The target is a HAD hydrolase-like protein from Dietzia: MEQQQRAVGLQRVPDGVEVLAFDVGETLIDESRMWAEHAREVGASPFTLMATLGALIERGRDHREVWAALGTRTPTRPVIPTLSDSRHAGVGPERIMYVGDRLDNDIRPARAAGMRTAFLRRGPWGLIQSRRHTVAADLVLDSLEQLTGLLTERGMGPCP

The starting design is a 67-residue minibinder: MTKIIQLSKDQALILFLDEDEDKLIASFVDLKNPKKTSTTTVDLKDDEPKIYLIKPTGKIIVFLIKN

Folding the sequences together gives this model.
């Protein structure tokens, strides 16, 4: 813990970042209510569902397998994550920092697209995946508050 | 629920979660020019991945990514 806290304190937002792309699910909001709704739709306990989900994440399995593991049907159509297109921002990808909690759906795709990345070790994916995998991200943080601290240390950012 | 994320000394992102409508209302505020506020609404029930631009006055641009 102490070593990770000091490593966070030595991190800096990469130079030239002009755009912040935030993943919404489990990064900006807690999705526990939506998962509980899905569980209720199929008659499953939300508590048991989240425990099963954690086990699947630990084993590197697709989270959609949770329904088969519980012996029930899928409550909704699976949502396929879409990587942000840097062209929507009007800048090169190296000026975009993608902030997310999943290595598989947020960080690796954003890095492969040439973006800067901030990985949050929170929520079921962030906590489990950070222990299971080598993290290749520009920032590795435990909270949005830590990110805010790094961003405000920059001030207004560099002058053009 | 309301959450404030300060992005720089002069810019903040204000998040309001409307649980009754399953919407995240996000406002980007320039603290030096508070009349220049950009607001967008993310539909949390929408199954389709979407990109939401919050275009403030100032240097930092914010996107919200719904997956």
């Amino acid at each position: 813990m102490e070593q990770q806290q000091r490593a966070v304190g030595l991190q800096r937002v990469p130079d030239g970042v002009e755009v912040l792309a935030f993943d919404v699910g489990e990064t900006l909001i807690d999705e526990s209510r939506m998962w509980a709704e899905h569980a209720r739709e199929v008659g499953a306990s939300p508590f048991t569902l989240m425990a099963t989900l954690g086990a699947l994440i630990e084993r590197g399995r697709d989270h959609r397998e949770v329904w088969a593991a519980l012996g029930t049907r899928t409550p909704t159509r699976p949502v396929i994550p879409t990587l942000s297109d840097s062209r929507h921002a009007g800048v090169g990808p190296e000026r975009i920092m993608y902030v997310g909690d999943r290595l598989d759906n947020d960080i690796r795709p954003a890095r492969a697209a040439g973006m800067r990345t901030a990985f949050l070790r929170r929520g079921p994916w962030g906590l489990i995946q950070s222990r299971r995998h080598t993290v290749a991200a520009d920032l590795v943080l435990d909270s949005l508050e830590q990110l805010t601290g790094l961003l405000t240390e920059r001030g207004m950012g560099p002058c053009p | 629920m309301t959450k404030i994320i300060q992005l720089s000394k002069d810019q903040a992102l204000i998040l309001f979660l409307d649980e009754d409508e399953d919407k995240l209302i996000a406002s980007f505020v320039d603290l030096k020019n508070p009349k220049k506020t950009s607001t967008t609404t993310v539909d949390l029930k929408d199954d389709e991945p979407k990109i939401y631009l919050i275009k403030p006055t100032g240097k930092i641009i914010v996107f919200l990514i719904k997956n």

The site centres on the target's strand V19 to D23, which pairs with the binder's sixth strand through backbone hydrogen bonds. Around it lie the target's loop residues L28, I29 and V79 and helix residues R33, T148 and T152. Nothing here is measured; all structures and effects on binding are computed. Each variant is built on and compared with the working design, the best so far, initially the starting design. Edits always name binder residues.

Problem 1. The binder's loop residue L44 rests against target I29, while K45 has no lasting contact. Would L44I+K45Y disrupt binding?

Solution. Yes, predicted binding is severely disrupted, and the variant cannot be placed reliably on the target. Isoleucine branches nearer the backbone than leucine and may fit poorly against I29, but the tyrosine could also be responsible.

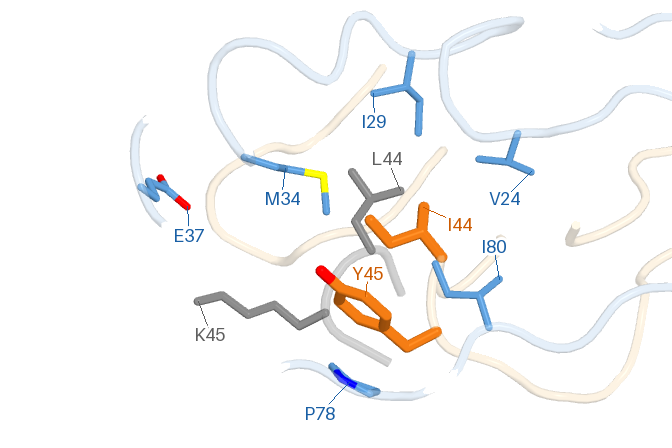
L44I+K45Y is shown with old side chains in gray, new ones in orange and target residues, including I29 and M34, in blue. Each close-up shows one of several predicted models, with close polar atoms joined by dashes; some don't hold up in repeat predictions, and the text doesn't count them.

Problem 2. Binder D47, in a loop, grazes target R77. Binder F63, in the sixth strand, packs against target V19, A21, H88 and A89, and its backbone pairs with L20 and F22. Is D47T+F63I predicted to be the better binder?

Solution. No, it is predicted to be worse, and it sits differently. T47 meets target L151, while I63 touches F22 and keeps its backbone bond only to L20. The smaller side chain may fail to fill the ring's space, though either edit could cause the shift.

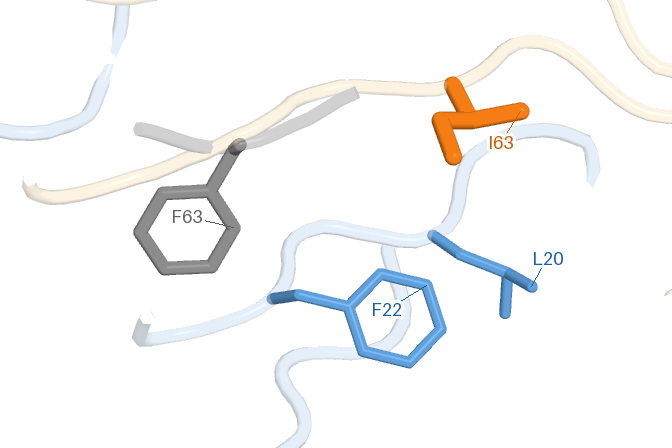
F63I is shown beside target L20 and F22, with the two binders superimposed.

Problem 3. Next to binder F63 and its contacts around target V19 and A21, binder L64 leans on target F22. Does F63N+L64V make a weaker binder?

Solution. Yes, a much weaker one is predicted, with no dependable bound arrangement. Polar asparagine probably suits this nonpolar patch badly, and the shorter valine may add to the loss.

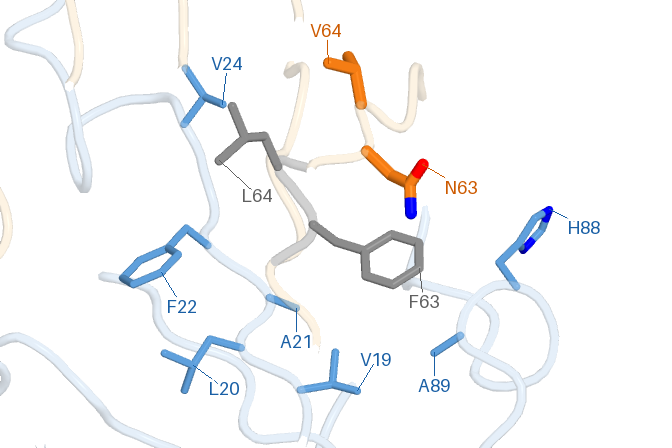
F63N+L64V is overlaid on the working design's pose, near target V19, A21 and F22.

Problem 4. In the binder, first-strand I5 brushes target L28, L144 and T148, and loop residue I60 lies against target E18 and L20. Is I5E+I60V favourable for binding?

Solution. No, it is predicted to be strongly unfavourable, and no trustworthy pose emerges. A carboxylate among leucines is plausibly costly, as is trimming the side chain that covers L20.

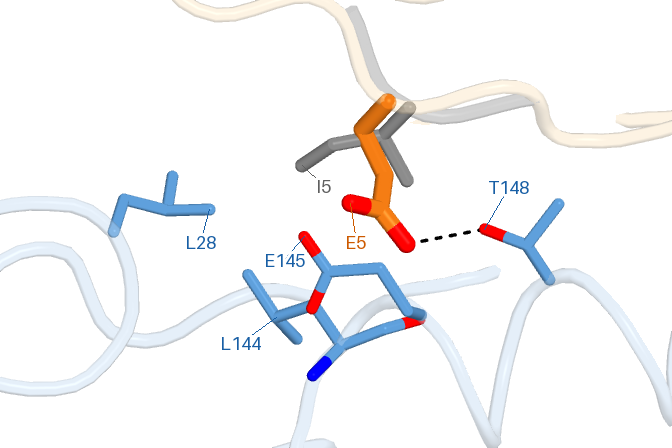
I5E is shown with target L28, L144, E145 and T148.

Problem 5. The binder's loop residues K35 and T57 make no persistent contact with the target. Would K35S+T57V disrupt binding?

Solution. No, it enhances predicted binding, and both edits enter the working design. Neither new residue engages the target steadily. Elsewhere, binder D22 no longer sits close to target E37, which may relieve repulsion, but the edited residues' own contacts do not explain the gain.

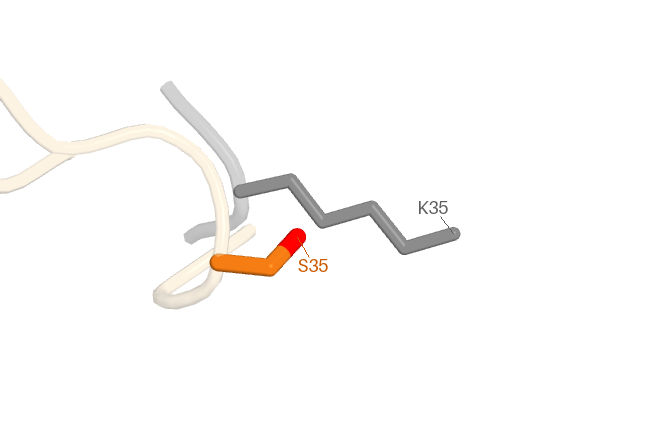
K35S is shown, with no target residue near enough to draw.

Problem 6. Neither F16, in the binder's second strand, nor its loop residue S35 has a steady partner on the target. Is F16Y+S35K predicted to be the better binder?

Solution. No, it is predicted to be comparable, so the working design stands. Both positions still lack steady contacts, although binder P49 and N67 now reach target P81 and I80, respectively. Restoring lysine at no evident cost hints that S35 is dispensable, unless Y16 compensates.

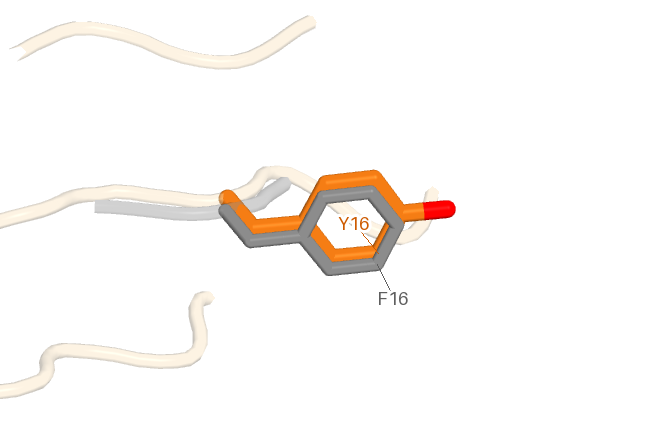
F16Y is shown, with no target residue within drawing range.

Problem 7. Binder F63 covers target V19, A21, H88 and A89, and binder L64 meets target F22. Does F63R+L64M weaken binding?

Solution. Yes, predicted binding is far weaker, with no reliable placement. Methionine remains hydrophobic, so the likelier culprit is arginine, whose charge is expensive to bury, though the two edits are not separated.

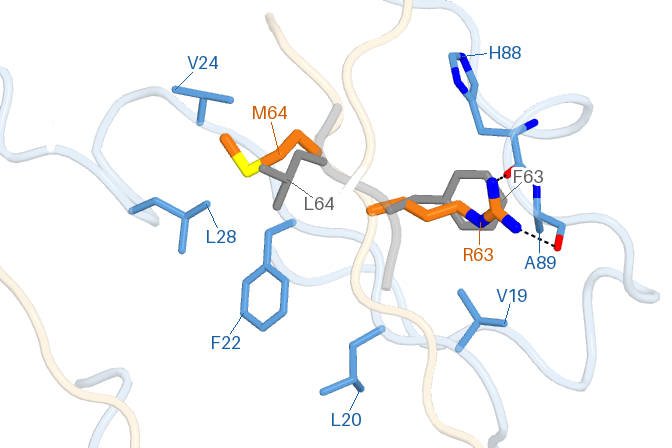
F63R+L64M is shown near target V19, F22, H88 and A89.

Problem 8. Binder D22, in the third strand, now has no stable contact, and fifth-strand I51 only skims target S86. Is D22E+I51Q a favourable change?

Solution. Yes, it is predicted to be favourable, and both edits join the working design. Q51 hydrogen-bonds to the backbone of target T82, which isoleucine's side chain cannot do, while E22 grazes target M34 and H38. Binder L17 also gains packing against target I29, and target R33 gains packing from binder E19 and a salt bridge from D20. Either the new hydrogen bond or these closer contacts could account for the improvement.

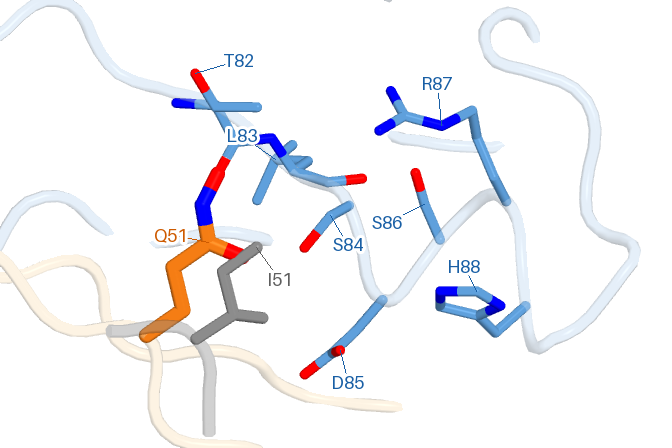
I51Q is shown alongside the target stretch from T82 to H88.

Problem 9. The binder's second-strand L17 presses on target I29, and its I60 on target L20. Would L17A+I60R disrupt binding?

Solution. Yes, modelled binding suffers greatly, and the pose becomes uncertain. Alanine is probably too short to reach I29, while arginine brings charge to a leucine contact, so both edits may remove hydrophobic support.

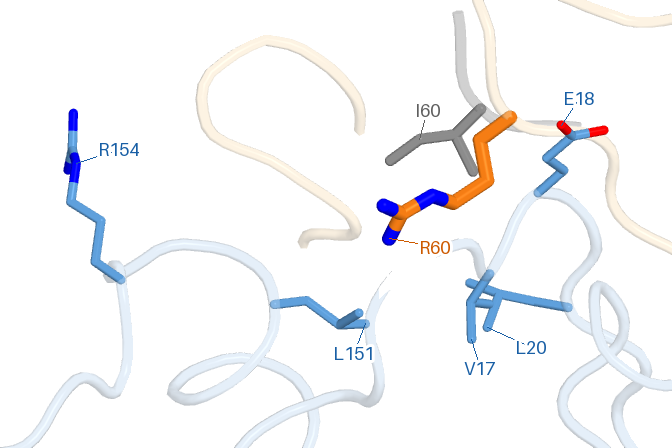
I60R is shown near target E18, L20, L151 and R154.

Problem 10. In the binder's sixth strand, I61 pairs with the backbone of target E18 and L20 and touches V19. Binder F63 pairs with target L20 and F22 and covers V19 and A21. Is I61P+F63M predicted to be the better binder?

Solution. No, it is predicted to be far worse. M63 keeps the ring's contacts and adds target A89, but P61 loses the bond to E18. Binder L7 also leaves target L20, and binder L44 leaves target M34. Proline has no amide hydrogen to donate and likely frays the strand pairing, though methionine may contribute.

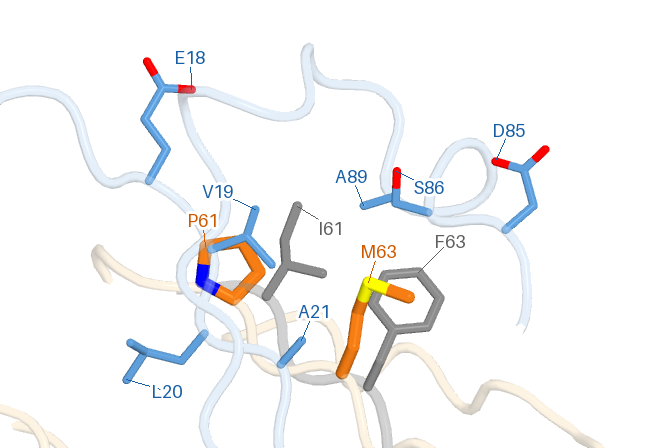
I61P+F63M is shown with target E18, V19, L20 and A21.

Problem 11. Binder F63 sits on target V19 and A21, while binder L64 now only brushes target F22, V24 and L28. Does F63L+L64F make a weaker binder?

Solution. Yes, it is predicted to be weaker. L63 retains the packing partners and backbone bonds, and F64 settles against F22, V24 and L28, but binder L7 loses target F22. The new ring may crowd out L7, or leucine may fill position 63 less well.

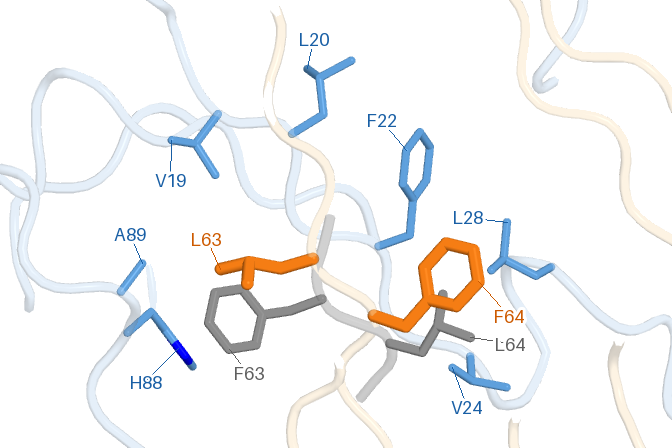
F63L+L64F is shown among target V19, F22, V24 and L28.

Problem 12. The binder's loop residue P49 touches target V79, and its terminal N67 hydrogen-bonds to target D23. Is P49K+N67M favourable for binding?

Solution. No, the prediction is strongly unfavourable. K49 lies against target V79 and P81, while M67 touches D23 without a hydrogen bond. Depriving the aspartate of a polar partner may be costly, and removing proline may loosen the loop.

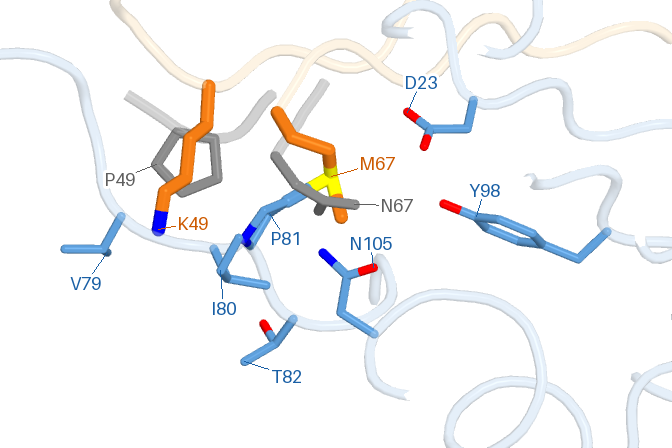
P49K+N67M is shown with target D23, V79 and P81.

Problem 13. In the binder's first strand, M1 lightly touches target L28 and I29, and S8 skims target L151 and T152. Would M1L+S8T disrupt binding?

Solution. Yes, predicted binding drops sharply. L1 has no steady contact, and T8 grazes only T152. Binder L7, D20 and L44 lose their contacts with target F22, R33 and M34, respectively. This suggests a wider shift, which the small local changes do not explain.

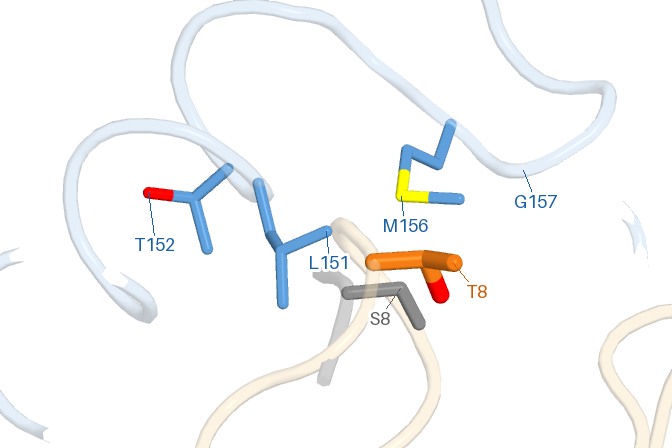
S8T is shown near target L151, T152 and M156.

Problem 14. Binder L13, in the second strand, rests on target F22, and binder L44 on target I29 and M34. Is L13V+L44K predicted to be the better binder?

Solution. No, it is predicted to be much worse, with no credible pose. Valine may fall short of F22, and lysine puts charge on a nonpolar patch. Since the L44I variant also fares badly, leucine's shape may matter along with its hydrophobicity, though neither edit is tested alone.

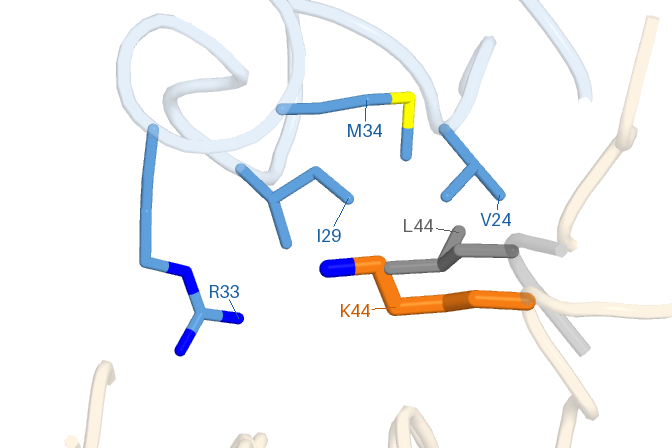
L44K is shown with target V24, I29, R33 and M34.

Problem 15. Binder Q51 bonds to the backbone of target T82, while binder I61 covers target V19 and pairs with E18 and L20. Does Q51N+I61D weaken binding?

Solution. Yes, computed binding is far weaker. N51 loses the bond and merely brushes target P81; D61 keeps its backbone pairing but loses V19. Asparagine is probably too short and aspartate too polar. New contacts from binder K3 to the backbone of target L28, and binder I60 to target E18, do not compensate.

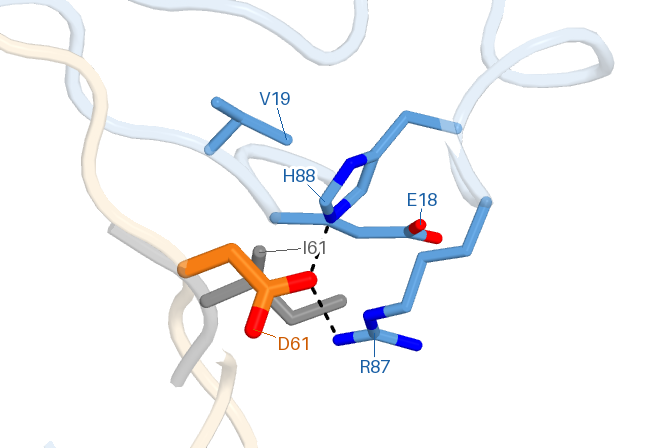
I61D is shown beside target E18, V19, R87 and H88.

Problem 16. The binder's first-strand K3 grazes target L28 and L144. Its sixth-strand I65 packs against target A21, F22 and Y98 and pairs with F22 and V24. Is K3R+I65L a favourable change?

Solution. No, it is predicted to be unfavourable. Yet L65 keeps the same partners, R3 lies on target L144 and forms a salt bridge with E145, and binder N67 gains target P81 and T82. The contacts leave the loss unexplained; leucine's lower preference for strands is one possibility.

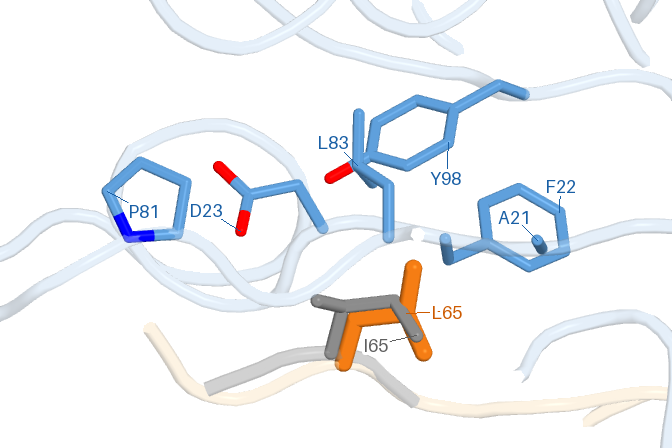
I65L is shown with target A21, F22 and Y98.

Problem 17. In the binder's first strand, I5 now nestles against target F22 and L144, while S8 skims target L151 and T152. Would I5F+S8R disrupt binding?

Solution. Yes, predicted binding is worse. F5 keeps L144, but both it and binder L7 lose F22, while binder I60 gains target E18. R8 lands near target R154. An oversized ring and repulsion between the arginines are both plausible causes.

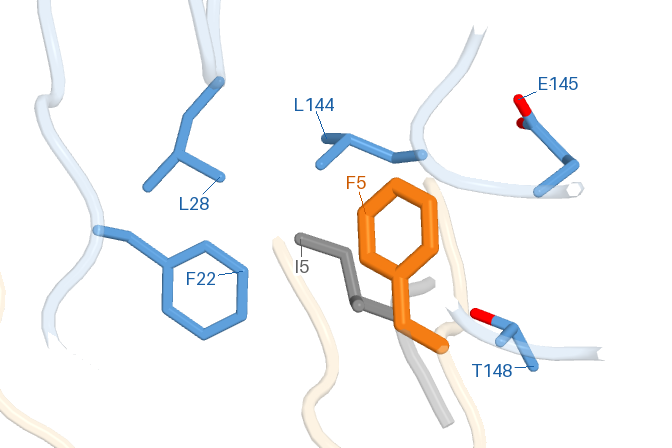
I5F is shown near target F22, L28 and L144.

The best design overall carries D22E+K35S+I51Q+T57V and is predicted to bind far better than the start, with a confidently modelled interface: MTKIIQLSKDQALILFLDEDEEKLIASFVDLKNPSKTSTTTVDLKDDEPKQYLIKPVGKIIVFLIKN

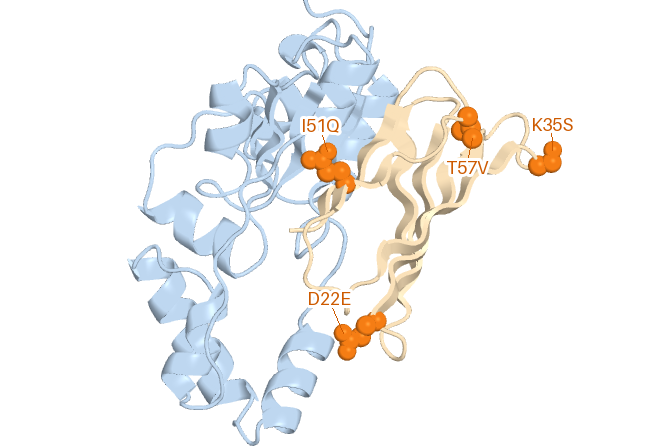
The whole final complex shows the target in pale blue, the binder in pale orange and the side chains that differ from the start as orange spheres.

The predictions favour a binder that pairs with the target's backbone from E18 to V24 through I61, F63 and I65, with branched hydrophobic side chains at 61 and 65 and an aromatic ring at 63. They favour aliphatic packing around that strand: binder I5, L7, L13 and V62 on target F22, binder I60 on target L20, and binder L15, L17, L24 and L44 across target L28, I29 and M34.

At the rim, they favour acidic binder residues 19 and 20 near target R33, a glutamine at 51 that reaches target T82, and a hydrogen-bonding residue at 67 for target D23. They disfavour proline in the pairing strand, charged or shortened side chains at hydrophobic contacts, extra bulk around target F22 and positive charge beside target R154. Because every variant changes two residues, these preferences for single positions remain inferences.